Nanobody mutations against a conserved domain protein

The target was a protein annotated as a conserved domain protein, possibly a single domain of it.

Target sequence: MWKIKDPELKAKVNQFFTDKEIHEEFEKNTDLYNYFRLSTVNKKGLCVTITVEKELVEFVPEYQENDWNPYPTVTPPVDGKKWLTQDEDGNLAIRSFARSFEEGIDYSWEDHDDRLIVAFRSLPAPYQPETNK

Starting nanobody: EVQLLESGGGEVQPGGSLRLSCAASGFSLSRYPMSWYRQAPGKQREWVSVIFLDGDTDYAESVKGRFTISRDNAKNTLYLQMSSLRAEDTAVYYCTSEPFYSKDQVNDGQYWGQGTLVTVKP

The target site comprised strand residues Y35, R37, S39 and C47 through E53, a loop from L32 to N34, and helical residues L9, K12, V13, E55 and L56. Numbering is sequential along each chain and follows no antibody scheme. All structures and binding outcomes here were computed, not measured. Each mutant was built on and compared with the baseline, the best design at that point.

The first mutant combined D54→N in the nanobody's CDR2 with Y101→N in CDR3. The starting design could not be placed reliably on the target, so neither old residue had assignable contacts. Predicted binding was reduced. The mutant's placement was also uncertain, and the effects of removing a charge and an aromatic ring could not be separated.

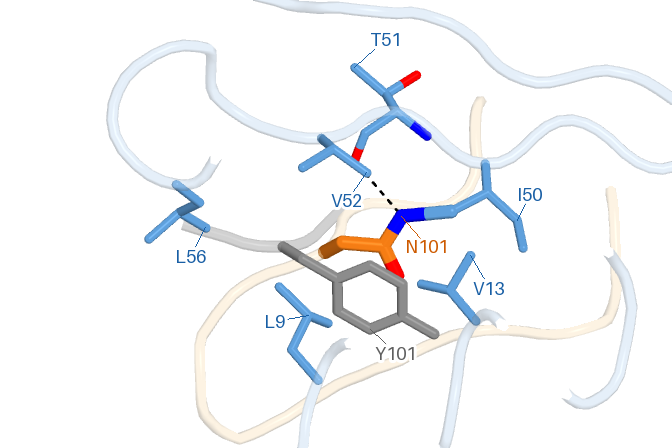
Y101→N with target L9, V13, I50 and T51, showing the old side chain in gray, the new one in orange and target residues in blue. Only one of the repeated predictions is pictured each time, with dashes for its possible hydrogen bonds; only those that persist from model to model count as bonds in the text.

S28→T and R31→T put two threonines in CDR1, at positions with no established target partners. Predicted binding was essentially unchanged. Adding a methyl group and removing a long, positive side chain left the binding mode unresolved, and the starting design remained the baseline.

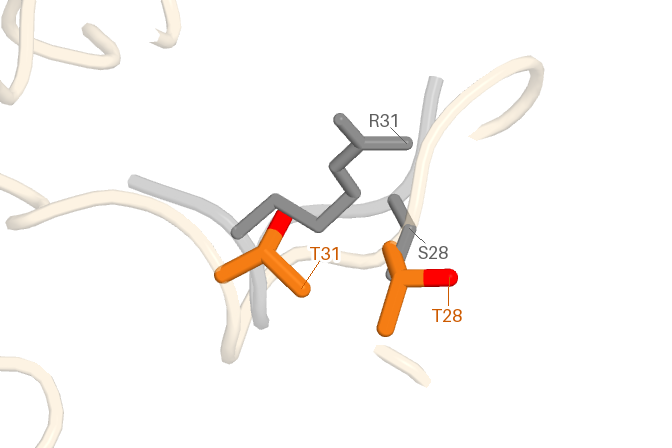
S28→T and R31→T, with no target residue near enough to draw.

D58→V replaced a CDR2 carboxylate, its contacts likewise unknown, with a branched hydrophobic group. The mutant scored about level with the baseline and was not kept. It gave no dependable picture of the interface.

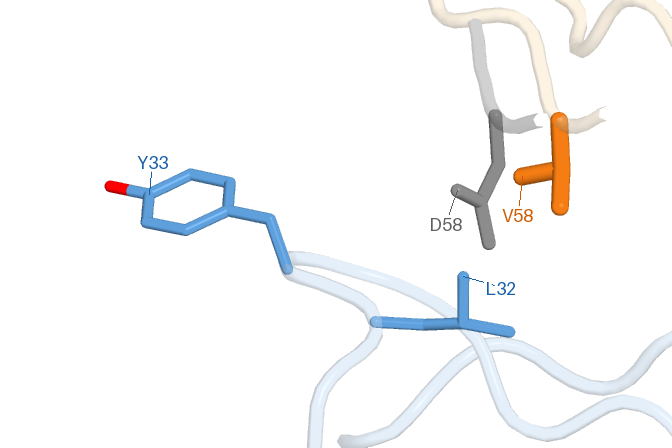
D58→V with target L32 and Y33.

D56→S exchanged another CDR2 aspartate of undefined contacts for a small, neutral hydroxyl side chain. Predicted binding was improved, and this mutant became the baseline. The nanobody now adopted a defined position, with S56 just grazing target Y33 and Y35. So light a contact suggested that the benefit came from removing charge or bulk beside those rings.

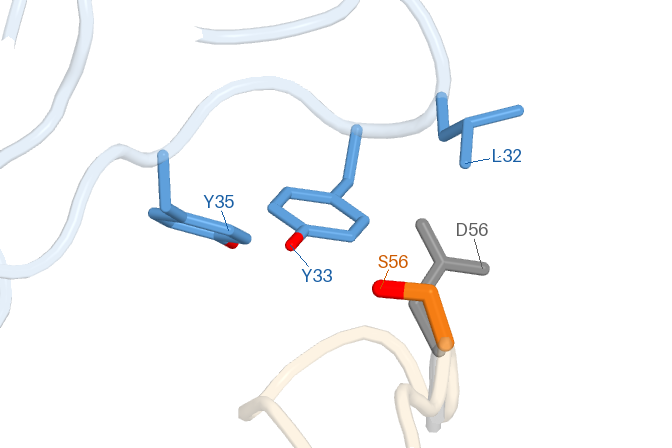
D56→S with target L32, Y33 and Y35.

On this background, D58→V was paired with D104→E in CDR3. Nanobody D58 hydrogen-bonded to and lay against target Y33, while D104 had no lasting target contact. Predicted binding was weaker, and the complex was no longer well defined. Valine's side chain cannot make that hydrogen bond, a plausible cause, although a contribution from E104 was not excluded.

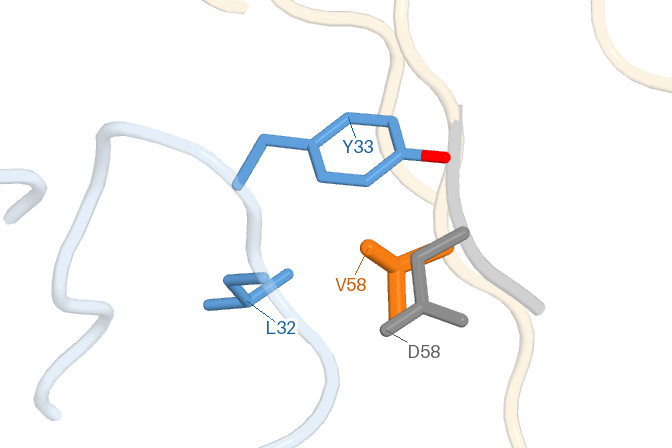
D58→V beside target loop residues L32 and Y33.

D54→S shortened a CDR2 residue that rested against target Y35. The mutant scored below the baseline and lacked a trustworthy placement. Serine may have been too small to support the loop against the ring. The substitution that had helped at nanobody position 56 did not transfer two residues along.

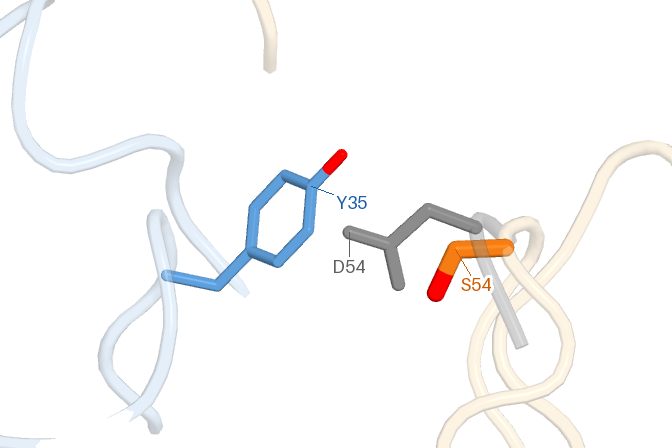
D54→S with target Y35.

F52→P and F100→Y altered two nanobody rings. F52 in CDR2 nestled among target Y33, Y35, R37 and T51, and F100 in CDR3 also met Y35 and T51. Predicted binding was greatly reduced, with no reliable contacts to inspect. Proline removed a broad aromatic surface and constrained the backbone, while tyrosine added a hydroxyl that might have been hard to accommodate. Either could have been responsible.

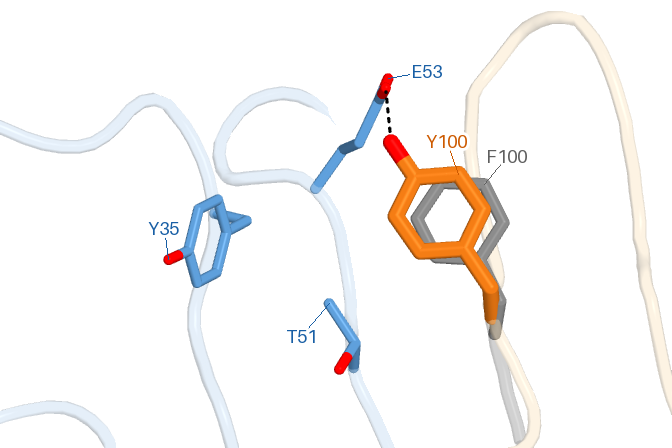
F100→Y with target Y35, T51 and E53.

D108→W placed a bulky indole where a CDR3 aspartate formed a salt bridge with target K12. Predicted binding was weaker, and the nanobody's orientation became uncertain. Loss of the charge pair at the target helix was a likely reason, perhaps compounded by crowding.

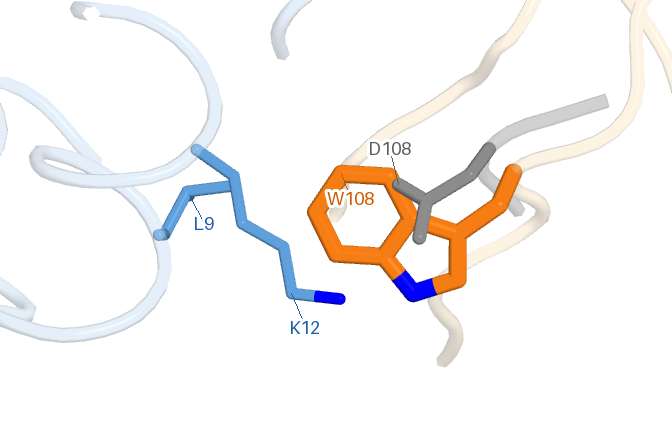
D108→W with target L9 and K12.

L53→P in CDR2 came with E98→T in CDR3. Nanobody L53 only brushed target Y35, whereas E98 formed a salt bridge with target R37, leaned on T49 and hydrogen-bonded to T51. The mutant scored above the baseline, and both mutations were carried forward. P53 still only brushed Y35, T98 retained just the T49 packing, and nanobody D54 lost its contact with Y35. The contacts did not explain the gain. Proline may have stiffened CDR2, or threonine may have favored an extended CDR3 backbone, but neither was tested alone.

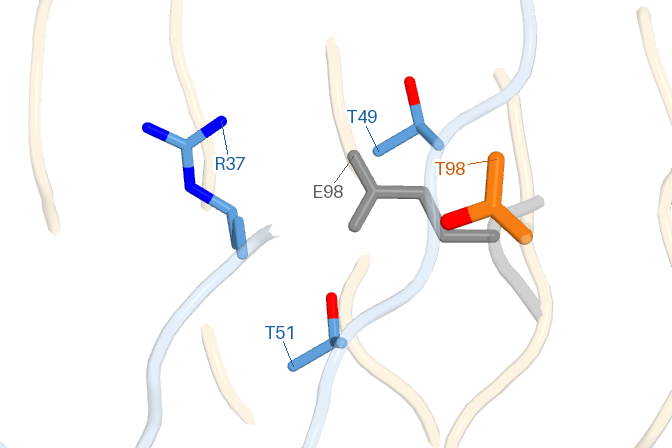
E98→T with target R37, T49 and T51.

P99→I changed a CDR3 proline that sat against target I50 and shared a backbone hydrogen bond with T51. Predicted binding was stronger, making this the new baseline. I99 kept both interactions and added a backbone hydrogen bond with target T49. Elsewhere, nanobody Y37 gained a hydrogen bond to target R37, and nanobody P53 and D54 settled against target Y35. Unlike proline, isoleucine has a backbone NH, which probably extended the pairing with the target strand while its side chain fitted against I50.

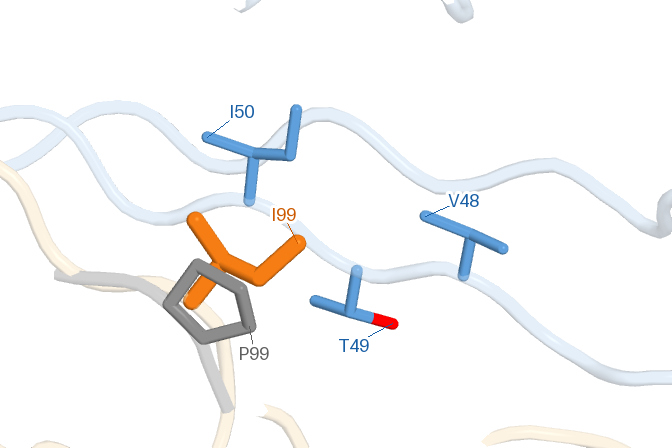
P99→I with target V48, T49 and I50.

Q110→Y replaced a CDR3 glutamine that hydrogen-bonded to the target backbone at C47 and T49. Predicted binding was sharply reduced. Y110 lay against target V48 without those bonds. Nanobody S56 and I99 gained packing with target Y33 and F16, respectively, but P53 and D54 lost theirs with target Y35, as did V106 with target L9. The glutamine amide, able both to donate and to accept hydrogen bonds, apparently suited the strand's backbone much better than a ring did.

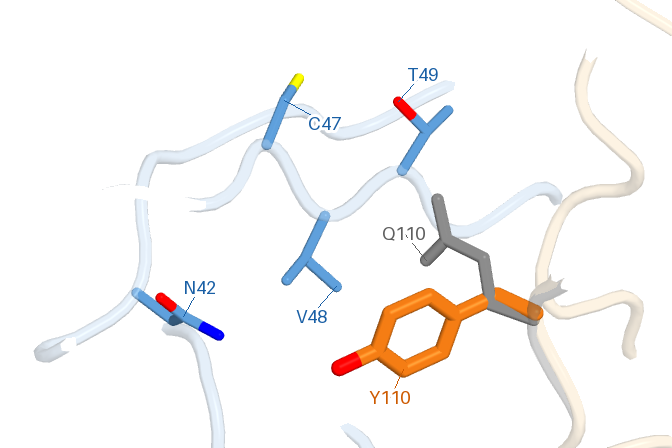
Q110→Y with target N42, C47, V48 and T49.

F52→H put a smaller, more polar ring at the CDR2 position contacting target Y33, Y35, R37 and T51. The mutant scored far below the baseline. H52 retained only Y35. Nanobody Y37 and V50 lost their interactions with target R37, and D58 lost its hydrogen bond to target Y33, although S56 now rested on that tyrosine. Phenylalanine seemed to organize the surrounding patch as well as fill it.

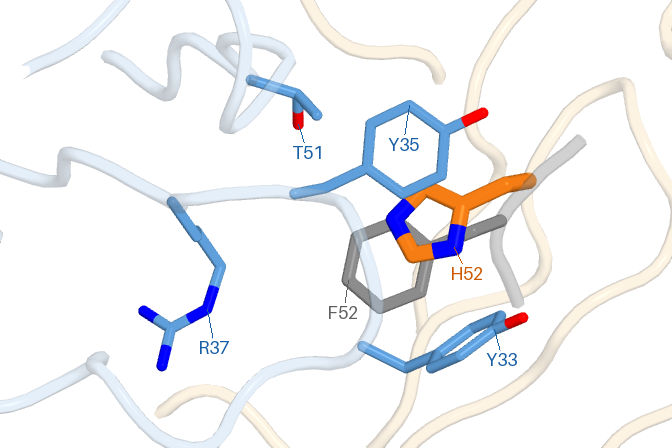
F52→H with target Y33, Y35, R37 and T51.

I99→V trimmed one carbon from the nanobody residue that touched target I50 and paired with the backbone of T49 and T51. Predicted binding was much weaker, and no convincing arrangement of the complex remained. Valine has the same backbone NH and β-branching as isoleucine, so those features were evidently insufficient. The side chain's reach toward I50 probably mattered too.

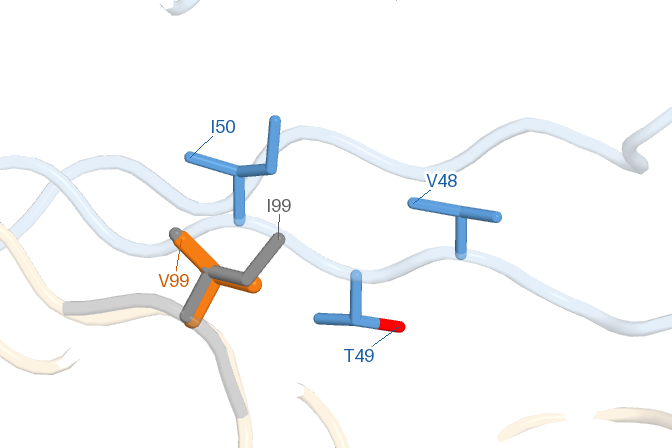
I99→V with target V48, T49 and I50.

I99→L was combined with K103→R. In the baseline, I99 ran along target T49 to T51, and nanobody K103 made a backbone hydrogen bond to target E53. The pair scored far below the baseline and could not be positioned with confidence. Leucine's different branching may have spoiled the fit against I50, consistent with the sensitivity to valine, but the arginine could also have contributed.

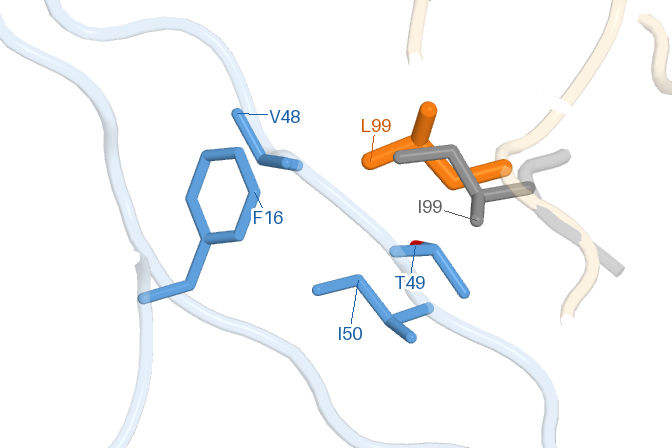
I99→L with target F16, V48, T49 and I50.

T57→V and Y101→F each took away a nanobody hydroxyl. T57 in CDR2 skimmed target Y33, while Y101 lay among target L9, K12, V13 and I50 and paired with the backbone of T51 and E53. Predicted binding was reduced. Both new residues kept those contacts, but nanobody V106 and D108 lost packing with target L9 and K12, respectively. The tyrosine hydroxyl may have helped hold CDR3 against the helix, though its effect was not isolated.

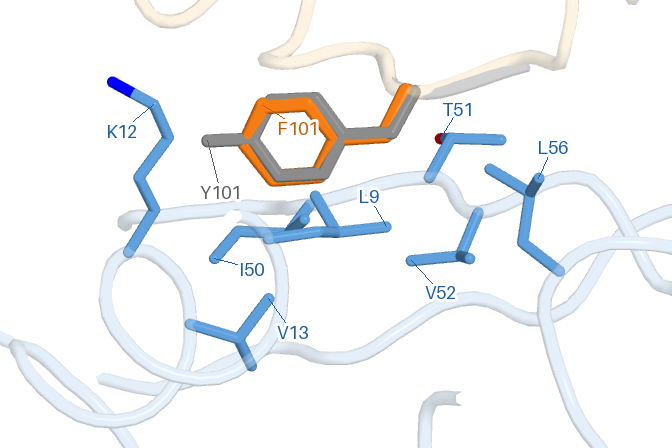
Y101→F with target L9, K12, V13 and I50.

S56→N enlarged the CDR2 serine that lightly touched target L32, Y33 and Y35. This mutant scored below the baseline. N56 pressed against Y33, while nanobody D54 lost its packing with target Y35 and V106 with target L9. Since neutral asparagine, like aspartate, fared worse than serine, size seemed a better explanation here than charge alone.

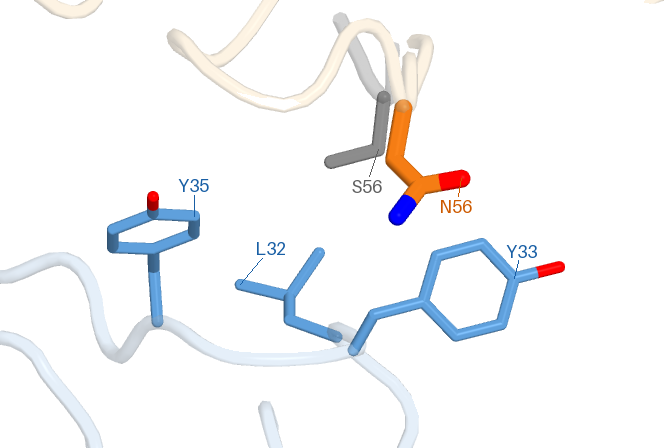
S56→N with target L32, Y33 and Y35.

I99→D introduced a charge at the CDR3 position that covered target I50 and bonded to the backbone of T49 and T51. Predicted binding was greatly reduced, leaving the binding mode unclear. A short carboxylate was probably a poor partner for hydrophobic I50 and costly to withdraw from water.

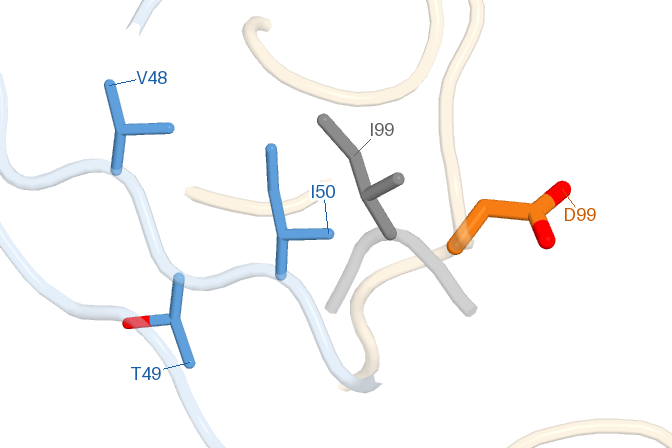
I99→D with target V48, T49 and I50.

S35→G in CDR1 accompanied D108→S in CDR3. Nanobody S35 scarcely reached target R37, while D108 both packed against target K12 and formed a salt bridge with it. Predicted binding was far weaker, with no settled placement. Losing the charge pair fitted the earlier tryptophan result, but glycine might also have loosened the nanobody's structure.

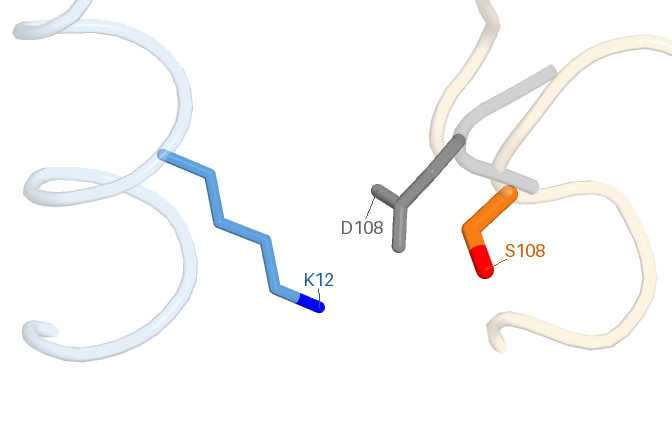
D108→S with target K12.

The best design overall carried L53→P, D56→S, E98→T and P99→I. Its predicted binding was much stronger than that of the starting nanobody, and its interface was modelled with moderate confidence.

Final nanobody: EVQLLESGGGEVQPGGSLRLSCAASGFSLSRYPMSWYRQAPGKQREWVSVIFPDGSTDYAESVKGRFTISRDNAKNTLYLQMSSLRAEDTAVYYCTSTIFYSKDQVNDGQYWGQGTLVTVKP

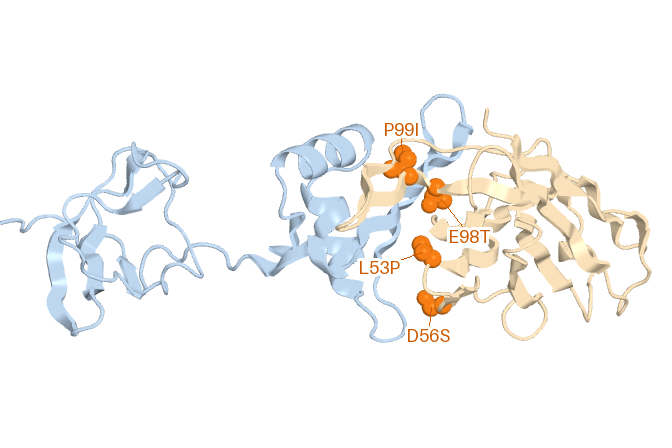
The whole final complex, with the target in pale blue, the nanobody in pale orange and side chains that differ from the start as orange spheres.

The predictions favored a binder whose CDR3 paired with the target strand from C47 to E53, using the backbones of I99 and Y101 and the side-chain amide of Q110. Isoleucine was the best fit tried at position 99. Toward the target helix, they favored tyrosine at 101, hydrophobic V106 against target L9, and an acidic residue at 108 opposite target K12.

Around target Y33, Y35, R37 and T51, the favored binder placed phenylalanine at 52, supported by its own F100, D54 and D58, with a small serine at 56. Its framework residues Y37 and W47 met target R37, and P53 and T98 were favored as a pair. The predictions argued against shortening or charging position 99, shrinking the ring at 52, enlarging 56, replacing the amide at 110 with a ring, or giving up the negative charge at 108.